# Reading a minibinder interface on a Pseudomonas DUF1795 protein

The target is a DUF1795 domain-containing protein from Pseudomonas. Its site is a stretch of beta sheet bordered by a helix and several loops.

Target sequence: MSYTTQELSLQLPTEEVQDGTINILRFPALGTSLVITRGNLGADETLRSHFEEQLGKLAKQLKEMKTGPINDTRVGPAGDIEAVELRNQFIKGTEQVYQFQLGVKPTEGRIMSLSYVKPQPMGEAEANHWESIKRSLVLNGAG

The binder has 69 residues in three helices and meets the site mainly through helices 2 and 3.

Starting binder sequence: NKMTMRELKRAIRRAVDDAKRGGGKDPSSIMVLAFGILFQYAANRADLFDDSEEAFDQVRALVRRLLAQ

Backbone model:
């Protein structure tokens, strides 16, 4: 079983592997960050229903959360990768959180979530950067 | 649940340490990064937390301690 990161490739002799990787990228010039996580979709879950359910639970528990609409979209250089996206914000204590979020299916039954975060409202530069990231997205079929 | 929250705190500790080392010292940016990580966990695994407000409180306290060091 092959396992590849940006830095290395190796063979894992066991068949059962659980990848708990979180990718964290910081962009000091814009003061933003990108967090990429992985998860599972149930047999009856779609990208949309997954985000609707999970964000609905968070909105009930985080009293100062504002969530924009969940929009179906397409990403990647050819615009052929189906995705869902939304914007949200919340306040926790004195901290303000502004997020652009994207969900994609790298393969059936899997989800990858991208969250682009900033402690101030997003302006044109951040929106353009986020659009460029979404437009560049390629699914490599690796889990 | 304890294992998942422990793993999350470890990831957050690493992210904060890396940010401090890289010269990005803005406390708000570091706190928001930590909240982004927690949000992603909660959004993908809502079953991981019985009380999201408490989880966010714990992460906030952790990050404040790390920034004070």
């Amino acid at each position: 079983m092959s396992y590849t990161t940006q830095e290395l490739s190796l063979q894992l002799p066991t068949e059962e592997v659980q990848d708990g990787t979180i990718n964290i990228l910081r962009f000091p010039a814009l003061g933003t960050s990108l967090v990429i996580t992985r998860g599972n979709l149930g047999a009856d879950e779609t990208l949309r229903s997954h985000f609707e359910e999970q964000l609905g639970k968070l909105a009930k528990q985080l009293k100062e959360m504002k969530t924009g609409p969940i929009n179906d979209t397409r990403v990647g250089p050819a615009g052929d990768i189906e995705a869902v996206e939304l914007r949200n914000q919340f306040i926790k204590g004195t901290e303000q959180v502004y997020q652009f979020q994207l969900g994609v299916k790298p393969t059936e039954g899997r989800i990858m979530s991208l969250s682009y975060v900033k402690p101030q409202p997003m302006g044109e530069a951040e929106a353009n950067h986020w659009e460029s990231i979404k437009r560049s997205l390629v699914l490599n079929g690796a889990g | 649940n304890k294992m998942t929250m422990r793993e999350l705190k470890r990831a957050i500790r690493r992210a904060v340490d890396d940010a401090k080392r890289g010269g990005g010292k803005d406390p708000s940016s570091i706190m928001v990064l930590a909240f982004g990580i927690l949000f992603q966990y909660a959004a993908n695994r809502a079953d991981l937390f019985d009380d999201s407000e408490e989880a966010f409180d714990q992460v906030r306290a952790l990050v404040r301690r790390l920034l004070a060091q």

All structures and outcomes here are computed rather than measured, so real binding may differ. Each step makes one or two swaps in the incumbent, the best binder so far, and only an improvement is carried forward.

## F35Y and E53R

Are F to Y at position 35 and E to R at position 53 likely to reinforce the interaction? No, it is predicted to stay much as it is. On helix 2, Y35 keeps target K92, E95 and V97 but loses F90. On helix 3, R53 gives up contacts including a salt bridge to target K92 and bonds to the Q61 backbone instead.

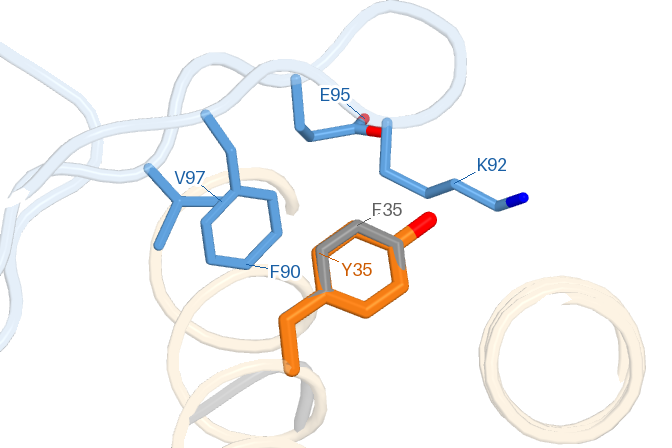
F35Y beside target F90, K92, E95 and V97, with the old side chain gray, the new one orange and target residues blue. In every panel, a dashed line is a polar contact in that particular model; a bond that most other predictions lack is treated as absent in the text.

## S28A and E53A

Should S to A at position 28 with E to A at position 53 bind worse than the incumbent? No, predicted binding is about the same. Binder A28 still rests on target P119, while A53 keeps only a backbone hydrogen bond to target K92. The lost salt bridge again looks dispensable, perhaps because binder D57 also pairs with that lysine.

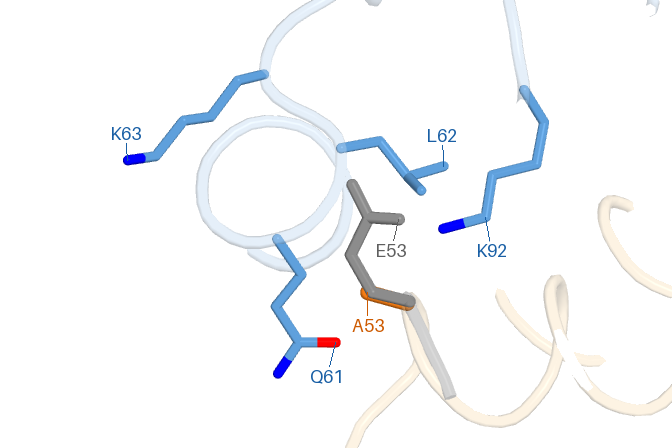
E53A beside target Q61, L62, K63 and K92.

## A46E and F56I

Are A to E at position 46 and F to I at position 56 deleterious? Yes, severely so in the prediction, which yields no reliable complex. The binder's small loop residue A46 sits against target Q54 and K57, and its F56 ring covers target L62, F90 and K92. Crowding the loop or removing the ring could each be responsible.

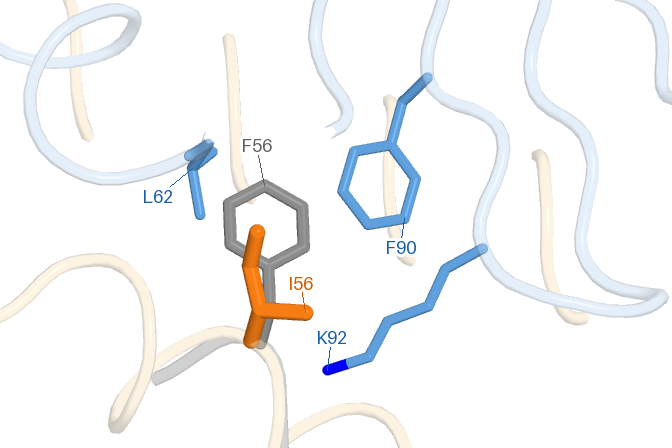
F56I beside target L62, F90 and K92.

## S29V and V32E

Would you agree that S to V at position 29 with V to E at position 32 makes a better binder? The prediction disagrees: it is far worse and cannot be placed with confidence. Binder S29 only grazes the target, whereas V32 nestles among target V97, V117, K118 and P119. Burying a charge there is the likelier cause, though neither swap is isolated.

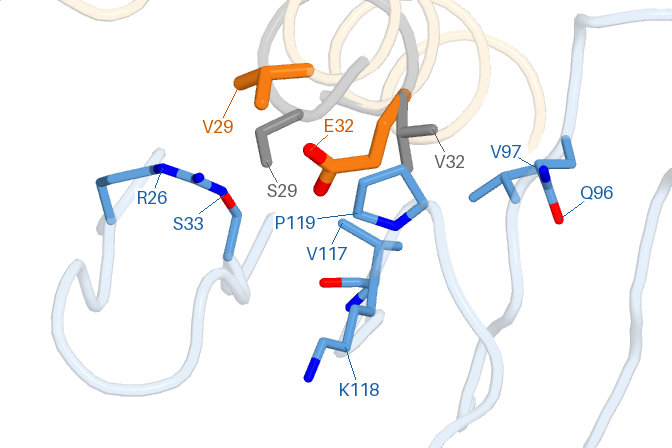
V32E and S29V with target residues including V97, V117, K118 and P119.

## Q40W

Is Q to W at position 40 likely to strengthen the interaction? No, it is expected to undermine it badly, and no dependable arrangement emerges. Binder Q40 lies against the sheet, hydrogen bonding to the backbone of target V35 and S113. Tryptophan probably cannot fit that space.

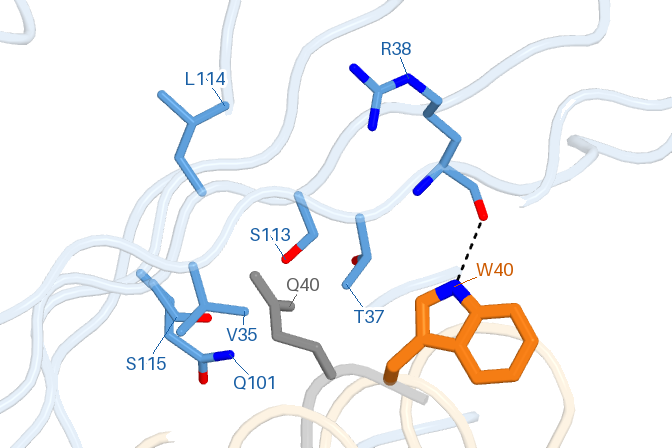
Q40W beside target V35, T37, S113 and S115.

## S29R and S52I

Should S to R at position 29 with S to I at position 52 weaken binding? No, this variant is predicted to bind better and becomes the incumbent. Binder R29 reaches the backbone of target P28 and lies against G31 and P119. On helix 3, I52 trades a side-chain hydrogen bond to target Q61 for nonpolar contact with L58. Either swap could supply the gain.

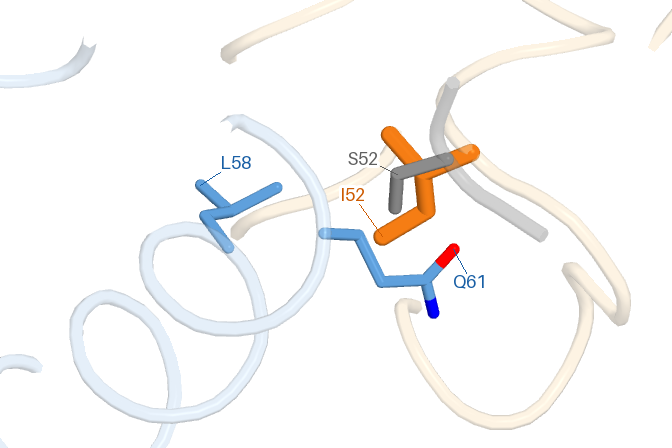
S52I beside target L58 and Q61.

## I37L and N44Q

Do I to L at position 37 and N to Q at position 44 harm binding? Yes, the pair is predicted to be deleterious. Binder L37 leaves target I24 and V35 for I22, while Q44 retains the hydrogen bond to target T37. Binder V32 and Q40 also lose contacts, suggesting that helix 2 sits less snugly.

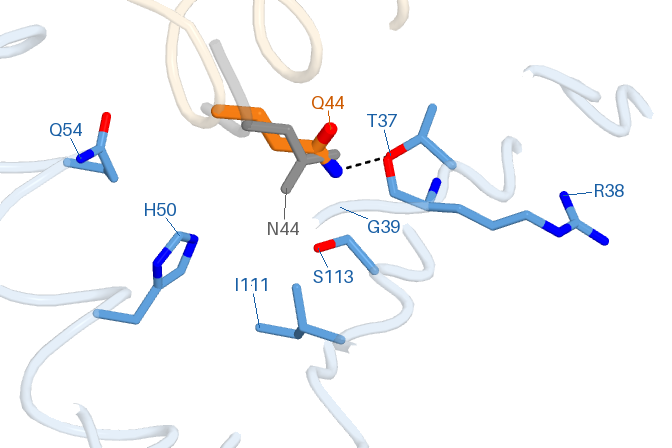
N44Q beside target T37, R38, G39, H50 and S113.

## G24E

Is it fair to say that G to E at position 24 makes a better binder? Yes, computed binding improves, and the swap is kept. The glycine in this binder loop has no steady partner, but glutamate forms a salt bridge with target R26, plausibly anchoring the edge of the interface.

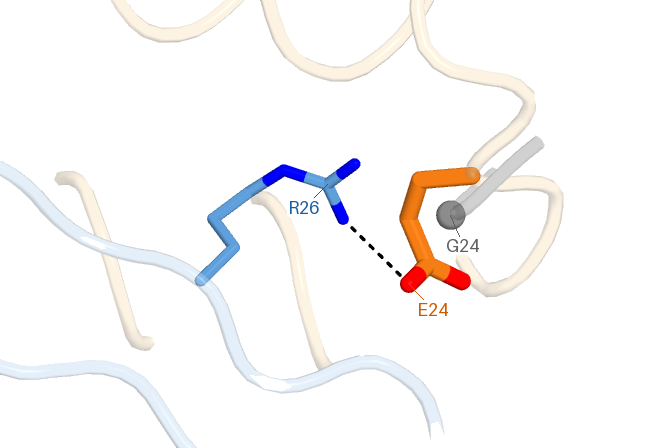
G24E beside target R26.

## S28M

Is S to M at position 28 likely to reinforce the interaction? No, the prediction is about level with the incumbent. Both side chains touch target P119, and contacts elsewhere are both gained and lost. As with alanine earlier, size seems to matter little here.

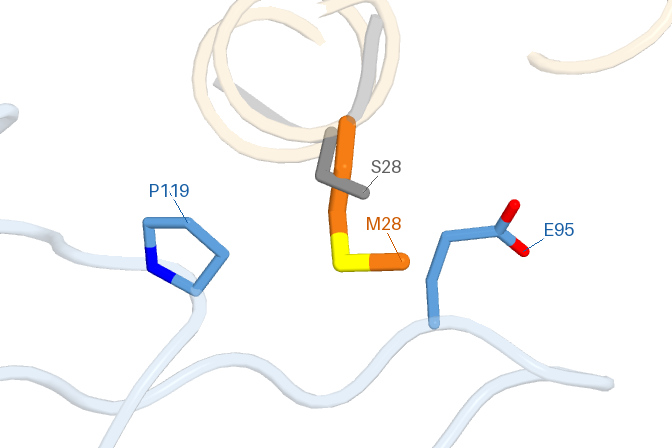
S28M beside target E95 and P119.

## N1Q and E53L

Should N to Q at position 1 with E to L at position 53 bind worse than the incumbent? Yes, it is modelled as worse. Neither residue at binder position 1 has a steady contact. Binder L53 touches target Q61 and K92 but loses both the salt bridge and the backbone hydrogen bond to K92. Earlier variants lose these without penalty, so those bonds alone do not explain the decline.

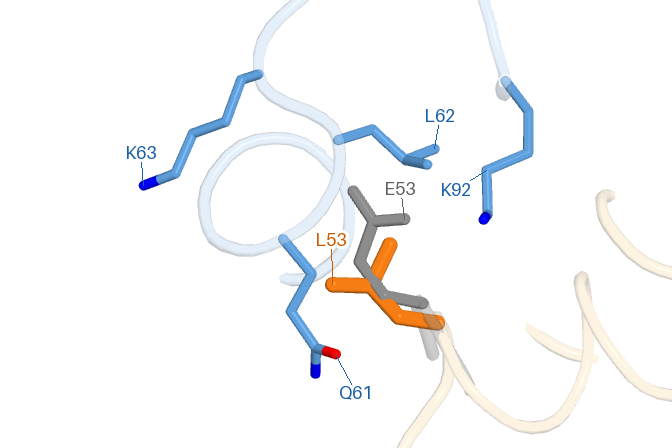
E53L beside target Q61, L62, K63 and K92.

## V32L and F39V

Are V to L at position 32 and F to V at position 39 deleterious? Yes, predicted binding falls sharply, leaving no trustworthy placement. Binder F39 fills a pocket lined by target L55, L58, L62, M65 and F90. Valine would probably leave a cavity there, while leucine may crowd the niche around binder position 32.

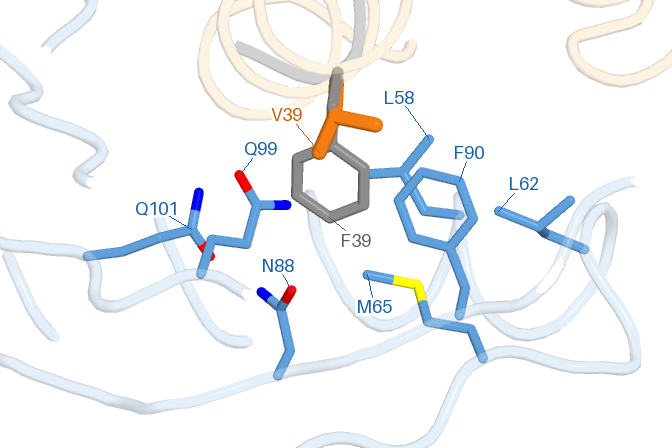
F39V beside target L58, L62, M65 and F90.

## V32I

Would you agree that V to I at position 32 improves the binder? The prediction says otherwise: it binds far worse. Isoleucine touches the same target residues, V97, V117, K118 and P119, so the contacts offer no explanation. One inference is that the niche has no room for even one more carbon.

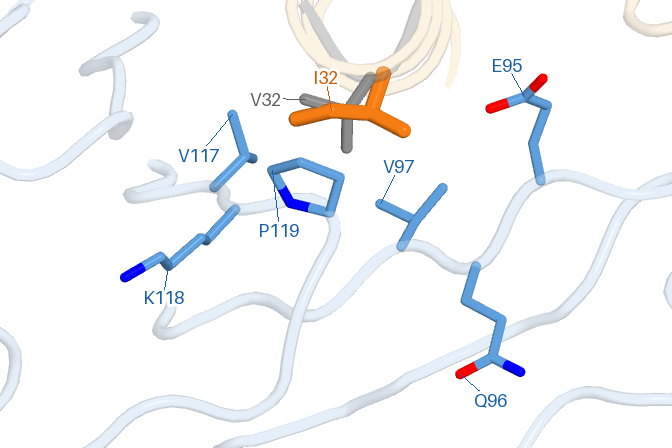
V32I beside target V97, V117, K118 and P119.

## A15M and F39Y

Are A to M at position 15 and F to Y at position 39 likely to tighten the interaction? No, it is expected to stay about the same. On helix 1, M15 reaches target I24. Binder Y39 hydrogen bonds to target N88 and Q101 but loses L55 and L62, so polar gains may offset nonpolar losses.

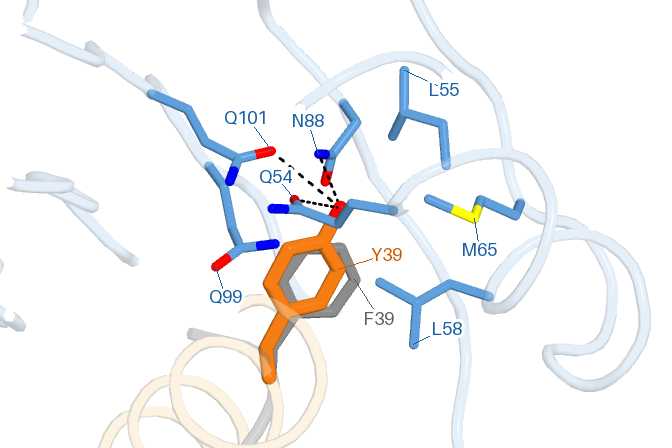
F39Y beside target L55, L58, M65, N88 and Q101.

## R29E

Should R to E at position 29 bind worse than the incumbent? Yes, predicted binding is weaker. Glutamate still lies against target G31 and P119 but loses the hydrogen bond to the P28 backbone. Its negative charge may also be unwelcome at this end of helix 2.

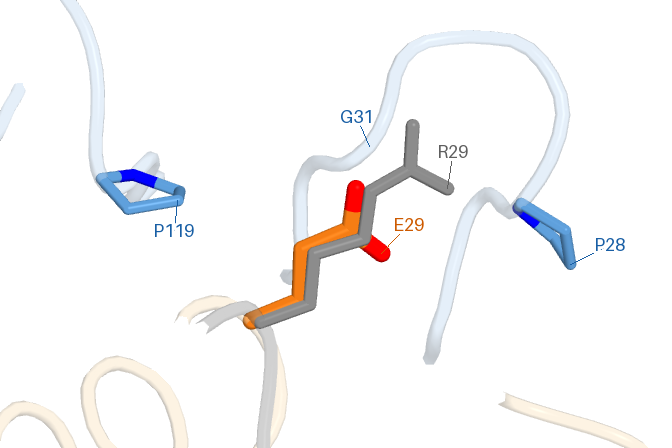
R29E beside target P28, G31 and P119.

## V32F and L33H

Do V to F at position 32 and L to H at position 33 damage binding? Yes, the predicted damage is large, and the binder finds no convincing position. Phenylalanine probably overfills the niche beside target V97 and V117, while histidine puts a polar ring where leucine meets target I24 and R26. Both may contribute.

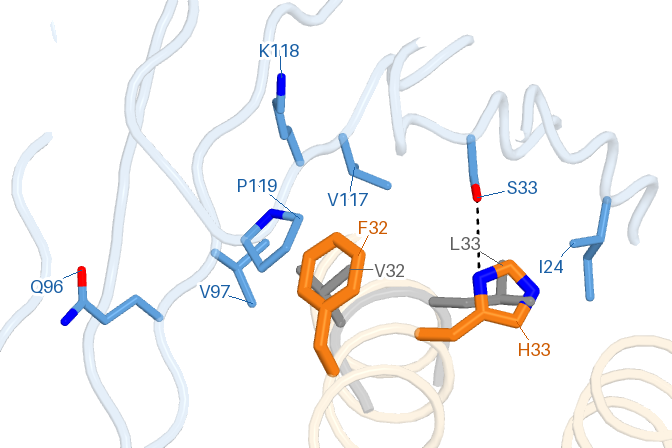
V32F and L33H with target I24, S33, V97, V117 and P119.

## A42L and R45D

Is it fair to say that A to L at position 42 with R to D at position 45 makes a better binder? Yes, it is predicted to be far better, and both swaps are kept. Binder L42 settles against target L58, which alanine only brushes. Binder D45 hardly meets target Q54, like the arginine before it, but may suit the charge of nearby target K57. Their separate shares are unknown.

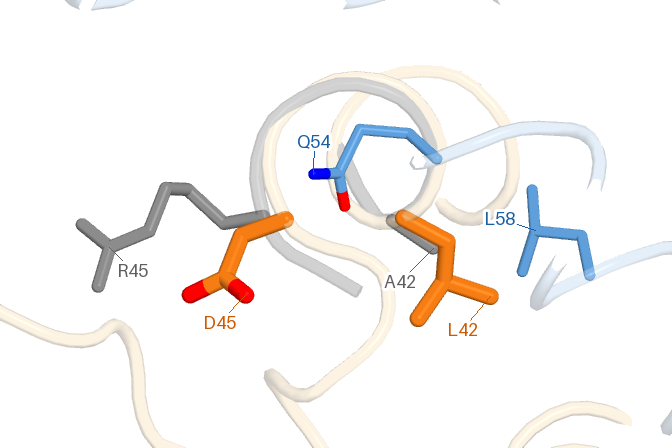
A42L and R45D beside target Q54 and L58.

## I37W

Is I to W at position 37 likely to reinforce the interaction? No, it is expected to weaken it greatly. Tryptophan keeps target I22 and I24 but loses V35, and binder Q40 loses its bond to that valine's backbone. The bulky ring may wedge helix 2 away from the sheet.

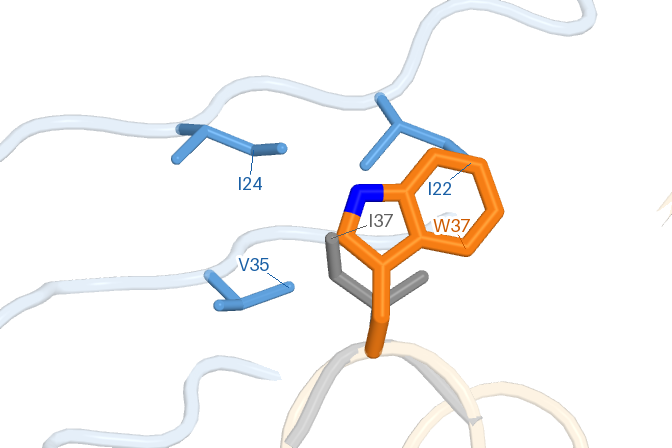
I37W beside target I22, I24 and V35.

## R29N

Should R to N at position 29 weaken binding? No, the computed result is about the same as the incumbent's. Asparagine keeps only target G31, so the bond to P28 appears optional. That points to charge as the likelier trouble with glutamate here.

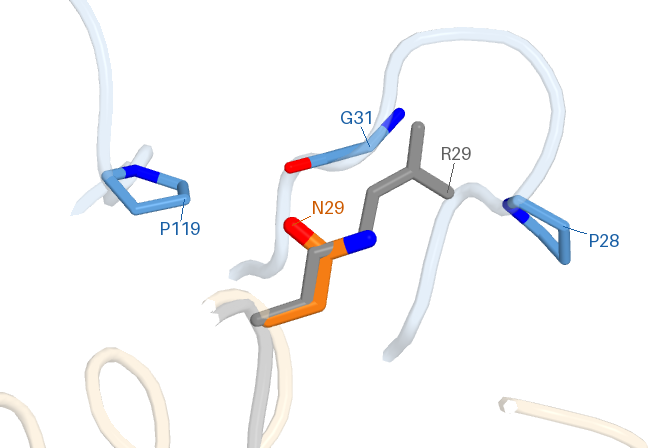
R29N beside target P28, G31 and P119.

## Q40T

Is Q to T at position 40 deleterious? No, it is predicted to be advantageous and is kept. Threonine gives up bonds to the target backbone and Q101, but fits against target V35, T37, S113 and S115. It hydrogen bonds to S115 and, through its own backbone, to T37. Binder Y41 and N44 gain contacts too, suggesting that a shorter side chain seats the helix better.

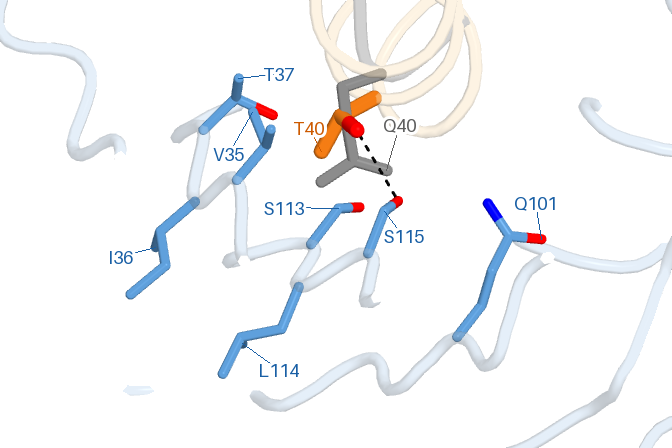
Q40T beside target V35, T37, Q101, S113 and S115.

## The resulting design

The best design overall carries E24, R29, T40, L42, D45 and I52. It is predicted to bind far better than the start, with a confidently modelled interface.

Final binder sequence: NKMTMRELKRAIRRAVDDAKRGGEKDPSRIMVLAFGILFTYLANDADLFDDIEEAFDQVRALVRRLLAQ

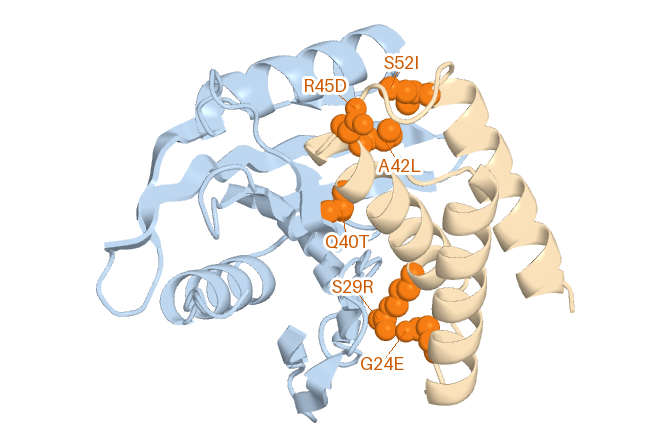
The final complex, with the target pale blue, the binder pale orange and side chains that differ from the start as orange spheres.

## What this target wants from a binder

The predictions favor a closely fitted helix 2. That means valine at binder position 32 beside target V97 and V117, isoleucine at 37 over target I24 and V35, an aromatic ring at 39 in the pocket by target M65 and F90, and compact, polar threonine at 40 against the sheet.

Around this core, they favor nonpolar side chains at binder positions 42 and 52 against target L58, although L42 arrives together with D45, and I52 with R29. Glutamate at binder position 24 is favored opposite target R26. Binder A46 and F56 are worth retaining, since replacing them together is costly, while position 28 is tolerant.

The predictions argue against larger or charged residues at binder position 32, tryptophan at 37 or 40, glutamate at 29 and, probably, a small side chain at 39.